Scientist: The surface this binder covers is mostly loops, with short stretches of strand and helix. It belongs to VirR, a probable S-adenosyl-L-methionine-binding protein from Rhizobium radiobacter.

The target sequence is: MSAGALNSAGAVMHSTRLRTNEVAVALPEEGDASLFFVGKIRTPWKSRSDTPRQGSELGPLCTLEISEPWAVALKGVEAYSRLEILYWLHESPRDIVLLSPADDGEIHGAFSLRAPVRPNPIGTSIVKVERVSGNSIVVRGLDCLDGTPLLDIKPDRSLSKPLAPVRKSFSIPAA

The starting minibinder, 74 residues long, is: SAEEQARQMRNLRRDIAQTEALLAKVKDPQDRKDLEIYLKATRRDLADVANGEPYDGGPYAYDQGSTIFYLLNQ

The two are predicted to dock like this:
Amino acid sequence: MSAGALNSAGAVMHSTRLRTNEVAVALPEEGDASLFFVGKIRTPWKSRSDTPRQGSELGPLCTLEISEPWAVALKGVEAYSRLEILYWLHESPRDIVLLSPADDGEIHGAFSLRAPVRPNPIGTSIVKVERVSGNSIVVRGLDCLDGTPLLDIKPDRSLSKPLAPVRKSFSIPAA
Amino acid sequence: SAEEQARQMRNLRRDIAQTEALLAKVKDPQDRKDLEIYLKATRRDLADVANGEPYDGGPYAYDQGSTIFYLLNQ
Repeated sequence: MSAGALNSAGAVMHSTRLRTNEVAVALPEEGDASLFFVGKIRTPWKSRSDTPRQGSELGPLCTLEISEPWAVALKGVEAYSRLEILYWLHESPRDIVLLSPADDGEIHGAFSLRAPVRPNPIGTSIVKVERVSGNSIVVRGLDCLDGTPLLDIKPDRSLSKPLAPVRKSFSIPAA
Repeated sequence: SAEEQARQMRNLRRDIAQTEALLAKVKDPQDRKDLEIYLKATRRDLADVANGEPYDGGPYAYDQGSTIFYLLNQ
């Protein structure tokens, strides 16, 4: 019922982390796999209240710092003007699976949303590469906290990704 | 502080305006639904900040780089 510790001396209310009608699950005792954080992202934002809610290719410079022994994997990345960056949103809750983002009691499954609150809070961004230097890549287009762990880097293929309409009729492009 | 509150409100207002501009362009029903949920949550955050409530950036708000970049490159 109430969001409160029965022992008023030191208990902190834990139910306040859930918005109305939200559901958290008990996490498994162990994960199924482990990850290597291959680097760290440097941005101008030190707290979540300072981060922009949207990234921009016209935004401030950010740096991907690649850790040893992974830095050699950067060979060839200089050929790309844009990269897909995968990173770990390490401050996001991982156990809330039904969310009410507006706190209005309307519920959405975590997998039906693009919110960072999900069992594996993996963020993705397509970034414009400004410079590659040693074990660092300077980019624009990020909106995450300074210090966010980096998971992976891939060439940007998003513009070539096919749309797959079930039944769609359209004219053949002239050009 | 009043200065921090004003800055947060400016940032949230800017985010709302950007989202509304995307909604004016986006036609796919599911993309529109995602943006509407995001917009509603962001308007709630603005109201909270305007009332002097603590604001920590909202863990439910978004992975915005992927959404914005994808929609702008369609």

Colleague: Every verdict on binding comes from a predicted interface, so structures and outcomes alike are computed, not measured. Each candidate makes changes to the best binder so far, the parent. The first parent has no reliable placement on the target.

Scientist: Is it true that Gln8Asn + Asn73Phe binds more poorly than the parent?

Colleague: No, predicted binding is comparable, and the parent stays. Shortening an amide in helix 1 and adding a ring in helix 3 leaves the placement uncertain, with no contacts to compare.

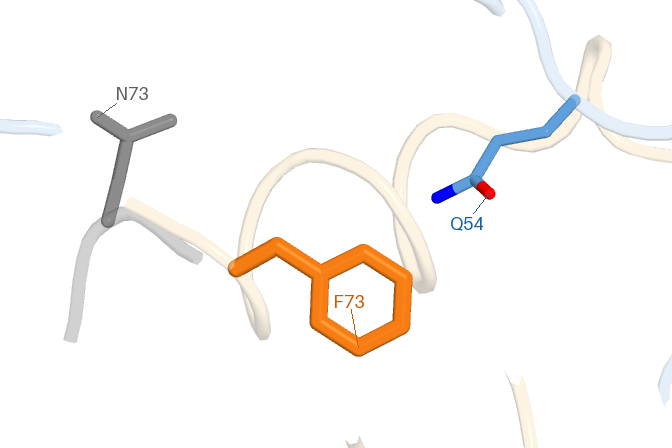
Asn73Phe near target Gln54, with the old binder laid onto the new pose, the old side chain gray, the new one orange and the target's residues blue. Here and below, any dashes link polar atoms that lie close in one sampled model; the text goes by what most predictions agree on, which may be fewer bonds.

Scientist: What does Tyr60Arg + Asp63Pro do to affinity?

Colleague: It raises predicted affinity slightly, and this becomes the parent. Both changes lie in the loop between helices 2 and 3, and a credible pose now appears. Binder Arg60 forms a salt bridge with target Glu22, hydrogen-bonds to the Arg17 backbone and rests against Leu99, Pro101 and the like-charged Arg19. Binder Pro63 only grazes target Arg53, Arg114 and Asp143. The new charge pair or a stiffer loop could be helping.

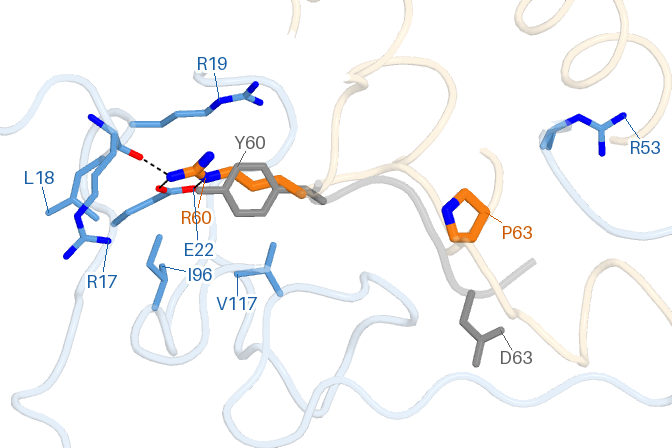
Tyr60Arg + Asp63Pro with target Arg17, Arg19, Glu22 and Arg53.

Scientist: What would you expect from Glu20Gln + Pro59Ala?

Colleague: Expect roughly unchanged binding, so neither is kept. Binder Glu20 in helix 1 has no consistent partner, and Pro59 in the loop just brushes target Arg48, Ala115, Pro116 and Val117. There seems little to lose, though the new pose is uncertain.

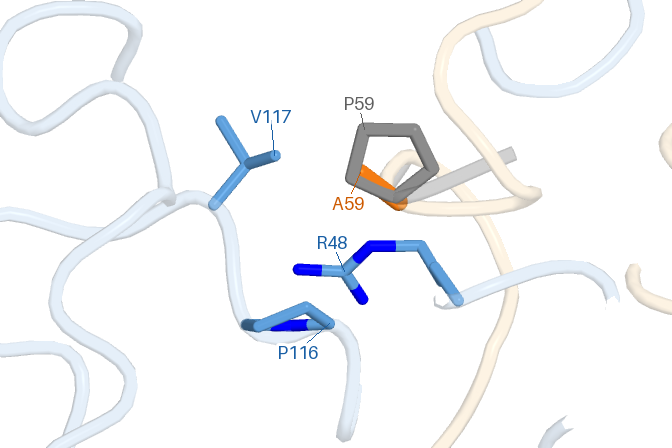
Pro59Ala with target Arg48, Pro116 and Val117.

Scientist: Does Ala21Glu + Lys33Ala + Ala61Val weaken or strengthen the grip?

Colleague: Neither, the modelled grip is essentially unchanged. In the parent, which stays, Ala21 in helix 1 makes no lasting contact, Lys33 in helix 2 skims target His108, and the loop's Ala61 skims target Ala115. The candidate cannot be placed reliably.

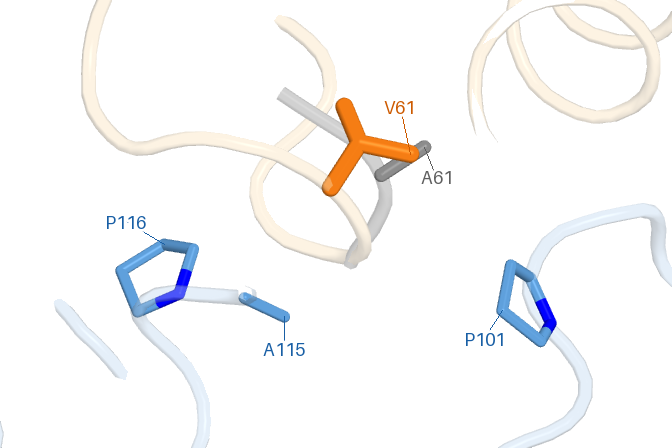
Ala61Val with target Pro101, Ala115 and Pro116.

Scientist: Does Pro59Ala + Ala61Val bind more poorly than the parent?

Colleague: No, computed binding is comparable, and both are dropped. Valine adds nonpolar bulk where the binder's loop lightly meets target Ala115, but no dependable pose shows it finding anything to fill.

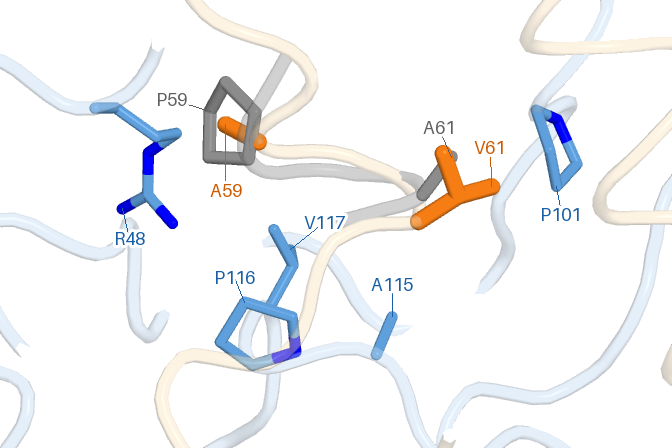
Pro59Ala + Ala61Val with target Arg48, Pro101, Ala115 and Val117.

Scientist: What does Phe69Ser + Tyr70Ile do to affinity?

Colleague: It reduces predicted affinity, so the parent stands. Neither helix 3 ring consistently touches the target, and the new pose is unresolved, so contacts don't explain the loss.

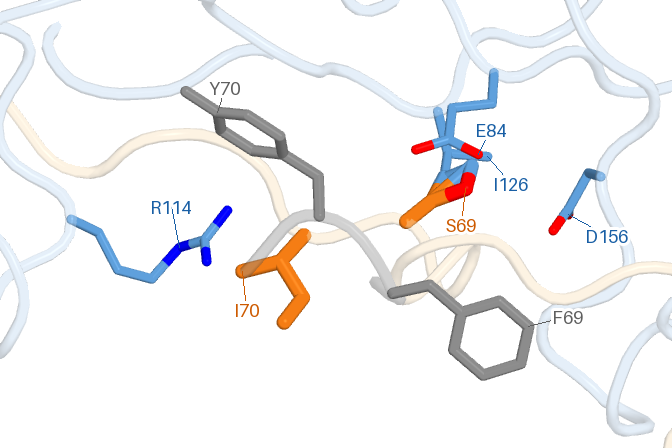
Phe69Ser + Tyr70Ile with target Glu84, Arg114, Ile126 and Asp156, the old binder laid onto the new pose.

Scientist: What would you expect from Gln64Tyr?

Colleague: Expect about the same binding, and glutamine stays. In the parent's loop it lies against target Asp143 and Cys144. Where the larger ring would sit is unclear.

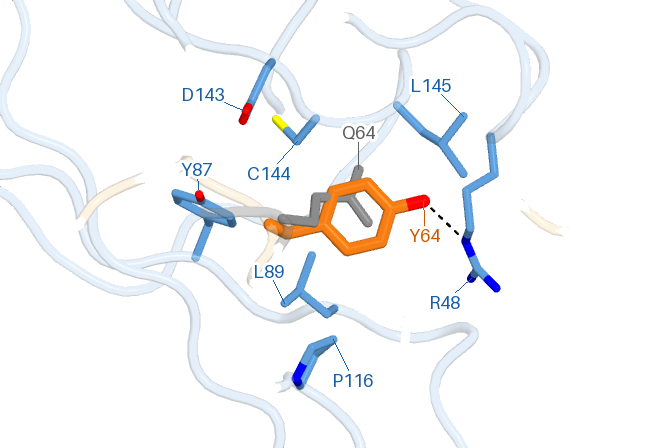
Gln64Tyr with target Tyr87, Leu89, Asp143 and Cys144.

Scientist: Does Arg60Tyr + Ser66Tyr weaken or strengthen the grip?

Colleague: Neither, by prediction, and the parent remains. The loop gives up the arginine that pairs with target Glu22 and the serine that hydrogen-bonds to target Arg114. Without a trustworthy pose, I can't say why that costs so little.

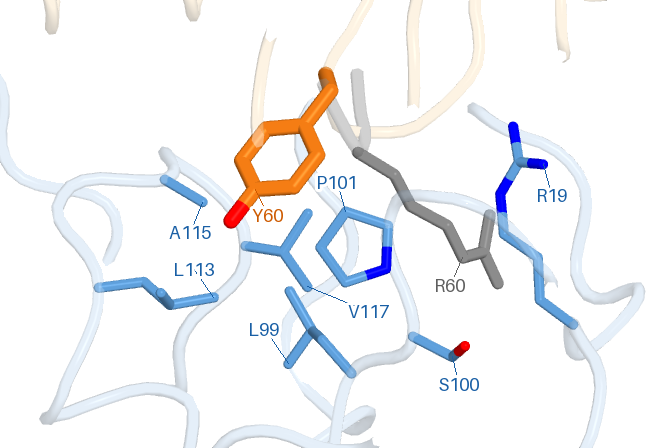
Arg60Tyr with target Arg19, Leu99 and Pro101.

Scientist: Is Phe69Ser + Asn73Gln a poorer binder than the parent?

Colleague: No, predicted binding is comparable, and it isn't kept. In a shifted pose, binder Ser69 grazes target Gln54 and Gly55, while binder position 73 moves from target Gly55 to the fringe of Arg82 and Leu159. Contacts elsewhere are both gained and lost. Tolerance of serine here casts suspicion on Tyr70Ile for the earlier loss, without isolating it.

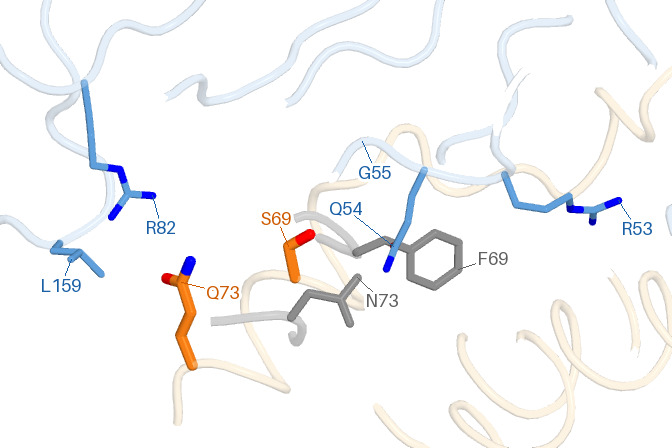
Phe69Ser + Asn73Gln with target Gln54, Gly55, Arg82 and Leu159.

Scientist: What does Gln18Glu + Pro59Tyr do to affinity?

Colleague: It leaves computed affinity about where it is, so the parent holds. Binder Gln18 in helix 1 has no regular partner to lose. The pose is too uncertain to tell whether tyrosine extends proline's faint contact with target Arg48.

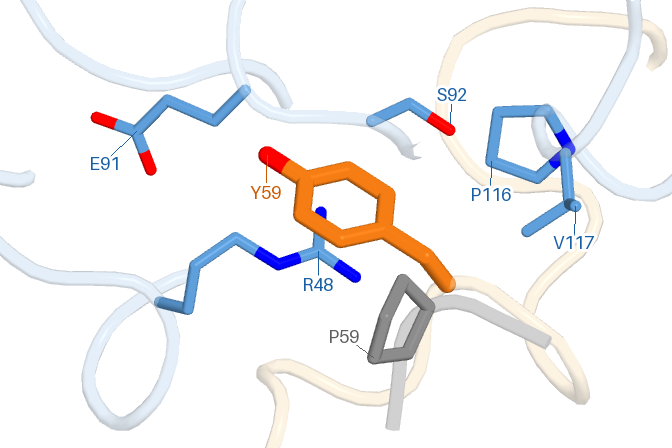
Pro59Tyr with target Arg48, Glu91, Pro116 and Val117.

Scientist: What would you expect from Pro59Ala alone?

Colleague: Expect roughly unchanged binding. Proline stays, though its ring and light contacts appear to contribute little in this parent. The alanine version has no settled pose.

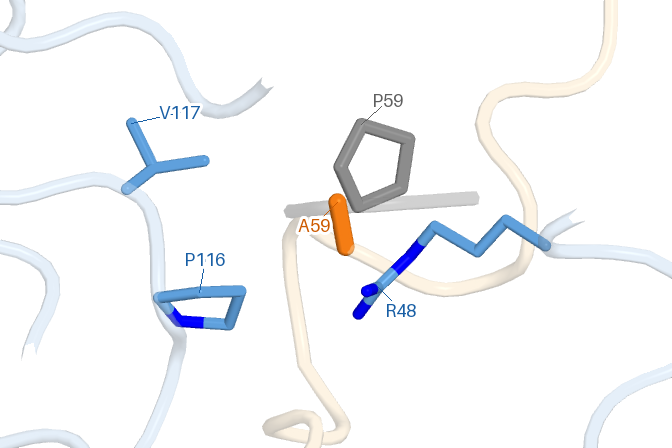
Pro59Ala with target Arg48, Pro116 and Val117.

Scientist: Does Asp15Gln weaken or strengthen the grip?

Colleague: Neither, the predicted grip is much the same, and aspartate stays. From helix 1 it only just reaches target Arg53, with no salt bridge, which may be why its charge is dispensable. Glutamine's placement is uncertain.

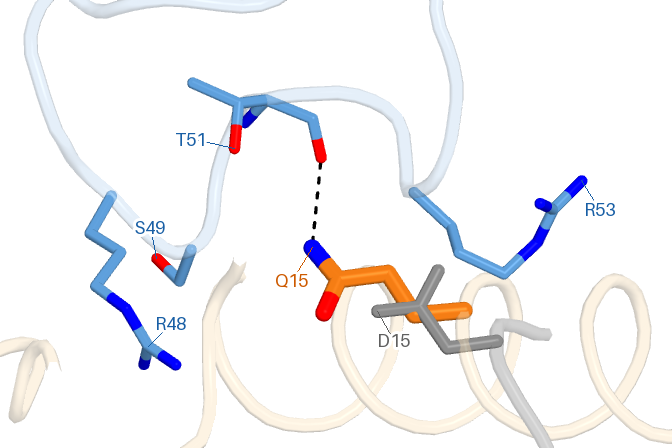
Asp15Gln with target Arg48, Ser49, Thr51 and Arg53.

Scientist: Is it true that Asp56Glu + Ala61Ile + Gln64Ile binds more poorly?

Colleague: No, modelled binding is comparable, and these loop changes are set aside. Binder Asp56 hydrogen-bonds to target Arg48 through its own backbone, which glutamate could also do. No reliable pose shows what the isoleucines touch.

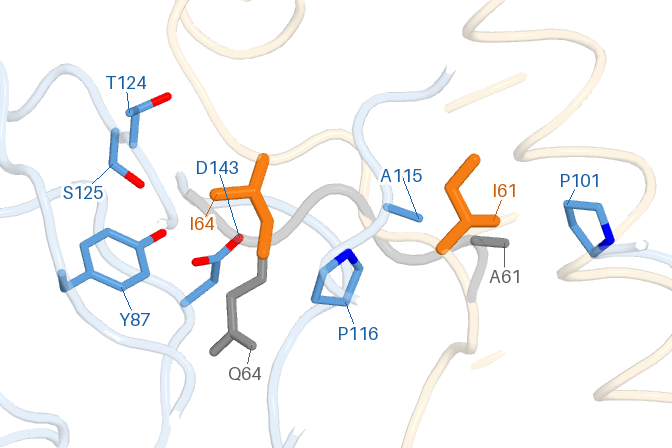
Ala61Ile + Gln64Ile with target Tyr87, Ala115 and Asp143, the old binder laid onto the new pose.

Scientist: What does Lys40Tyr do to affinity?

Colleague: It reduces predicted affinity, so lysine stays. From helix 2, it leans on target Ala102 and forms salt bridges with Asp104 and Glu106. Neutral tyrosine cannot supply the charge that this acidic loop invites, which probably explains the loss, although its own pose is unresolved.

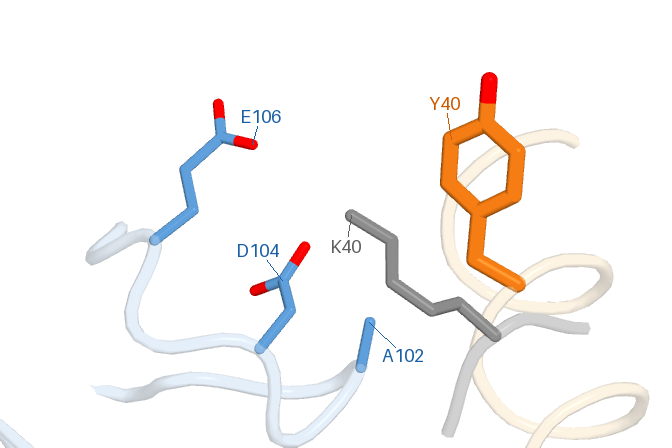
Lys40Tyr with target Ala102, Asp104 and Glu106.

Scientist: What would you expect from Leu22Gln?

Colleague: Expect little difference in binding, and the parent is retained. This helix 1 change turns a glancing contact with target Gln54 into a hydrogen bond. The pose shifts, and target Ser49 gains a bond from binder Arg7 but loses packing from binder Tyr55. A new hydrogen bond may gain little when it replaces one to water.

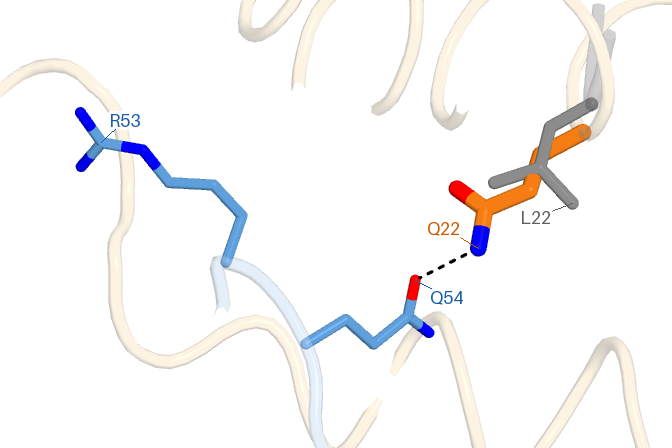
Leu22Gln with target Arg53 and Gln54.

Scientist: Does Lys33Ala + Arg44Lys + Arg60Tyr weaken or strengthen the grip?

Colleague: Neither, the computed grip is essentially unchanged, and the parent stays. Binder position 33 loses its faint touch on target His108. In helix 2, Lys44 keeps arginine's packing and its salt bridge to target Asp103. As the pose shifts, binder Tyr60 settles against target Arg48, Leu89 and Leu145, hydrogen-bonding to the last one's backbone. That may offset losing the bridge to target Glu22.

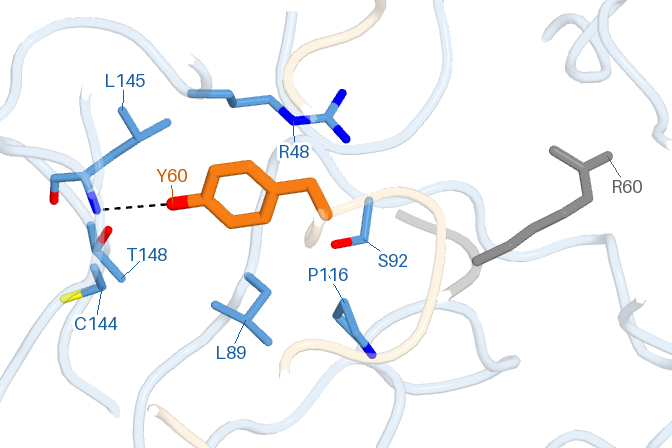
Arg60Tyr with target Arg48, Leu89 and Leu145, the old binder laid onto the new pose.

Scientist: Does Tyr38Met + Arg44Lys + Ile68Ala bind more poorly than the parent?

Colleague: No, it is predicted to bind far more strongly, and becomes the parent. In helix 2, Tyr38 lies against target Arg53, whereas methionine meets target Gln54. Binder Lys44 keeps the bridge to target Asp103. In helix 3, Ala68 nestles against target Ile126, where isoleucine has no stable contact.

The pose shifts, and binder Asp15 and Thr42 gain hydrogen bonds to target Arg53, the former to its backbone, while binder Gln64 stops packing against target Asp143. Smaller side chains may allow a closer fit, but no single change can take the credit.

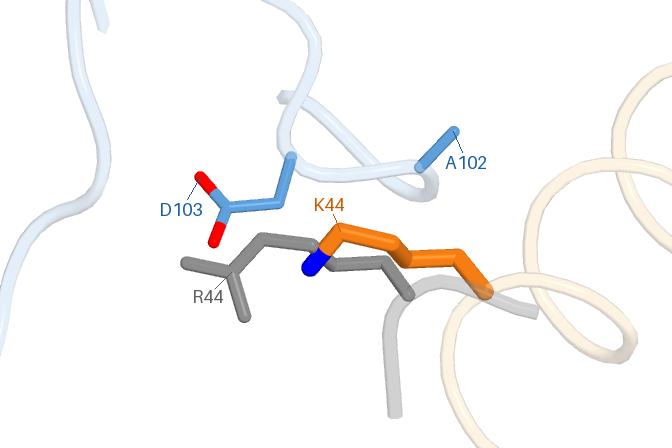
Arg44Lys with target Ala102 and Asp103.

Scientist: What does Pro63Leu do to affinity?

Colleague: It raises predicted affinity and is carried forward. Leucine keeps proline's packing against target Arg114, adds Gln54 and makes a backbone-to-backbone hydrogen bond with Arg53. Proline lacks a backbone NH and restricts the chain, so replacing it plausibly frees the loop to pair with the target.

Binder Gly57 also gains a bond to target Arg53, and binder Arg14 engages target Thr51 and Pro52. In exchange, binder Gln8, Met38 and Gly65 lose their respective contacts with target Ser49, Gln54 and Asp143.

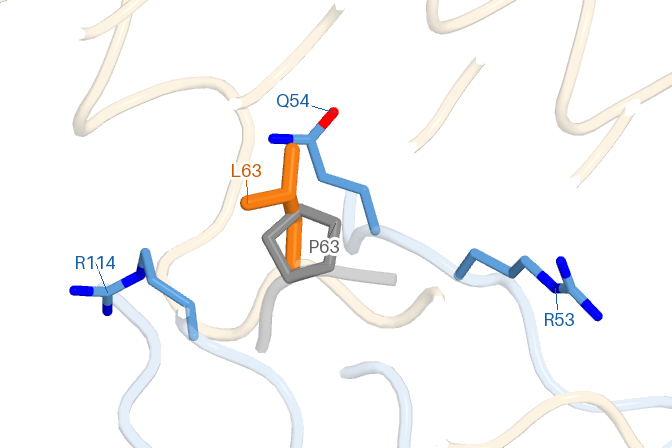
Pro63Leu with target Arg53, Gln54 and Arg114.

Scientist: Which design is best overall?

Colleague: The one carrying Tyr38Met + Arg44Lys + Tyr60Arg + Asp63Leu + Ile68Ala relative to the start. Its predicted binding is far better, with moderate confidence in the modelled interface.

Its sequence is: SAEEQARQMRNLRRDIAQTEALLAKVKDPQDRKDLEIMLKATRKDLADVANGEPYDGGPRAYLQGSTAFYLLNQ

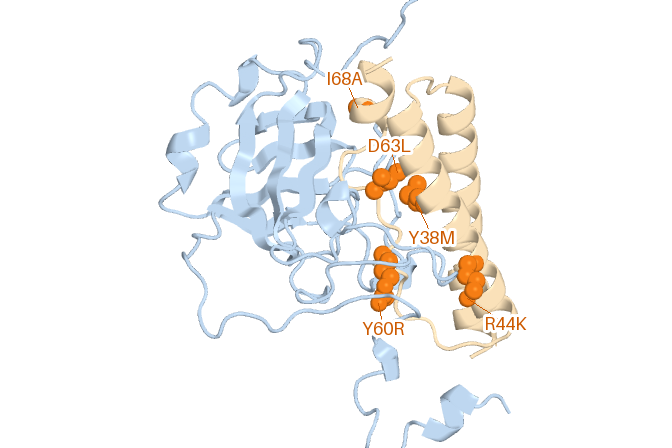
The whole final complex, with the target pale blue, the binder pale orange and the side chains that differ from the start as orange spheres.

Scientist: What does this target want from a binder?

Colleague: The predictions favor surrounding target Arg53. Binder Asp45 supplies the opposite charge, polar Asp15, Thr42 and Tyr55 supply hydrogen bonds, and Gly57 and Leu63 add backbone bonds. Charged and polar side chains on binder helix 1, namely Arg7, Asn11, Arg14 and Gln18, follow the target from Ser49 to Gln54.

They also favor a binder loop that offers both backbone bonds and packing, with leucine over proline at 63. Its aromatic Tyr62 lies against target Thr51, Pro52, Arg53 and Pro116, while binder Gln64 through Thr67 continue the hydrogen bonding. Binder Arg60 pairs with target Glu22, though tyrosine there fares similarly alongside other changes in an earlier parent.

On binder helix 2, they favor nonpolar Ile37 and Ala41 against target Pro101, and positive charges at 40 and 44 facing target Asp104 and Asp103. The binder's smaller Met38, Lys44 and Ala68 are favored as a set.

The predictions argue against swapping binder Lys40 for tyrosine, and against Phe69Ser + Tyr70Ile together. The bulkier side chains tried at binder positions 59, 61, 64 and 66 bring no predicted gain.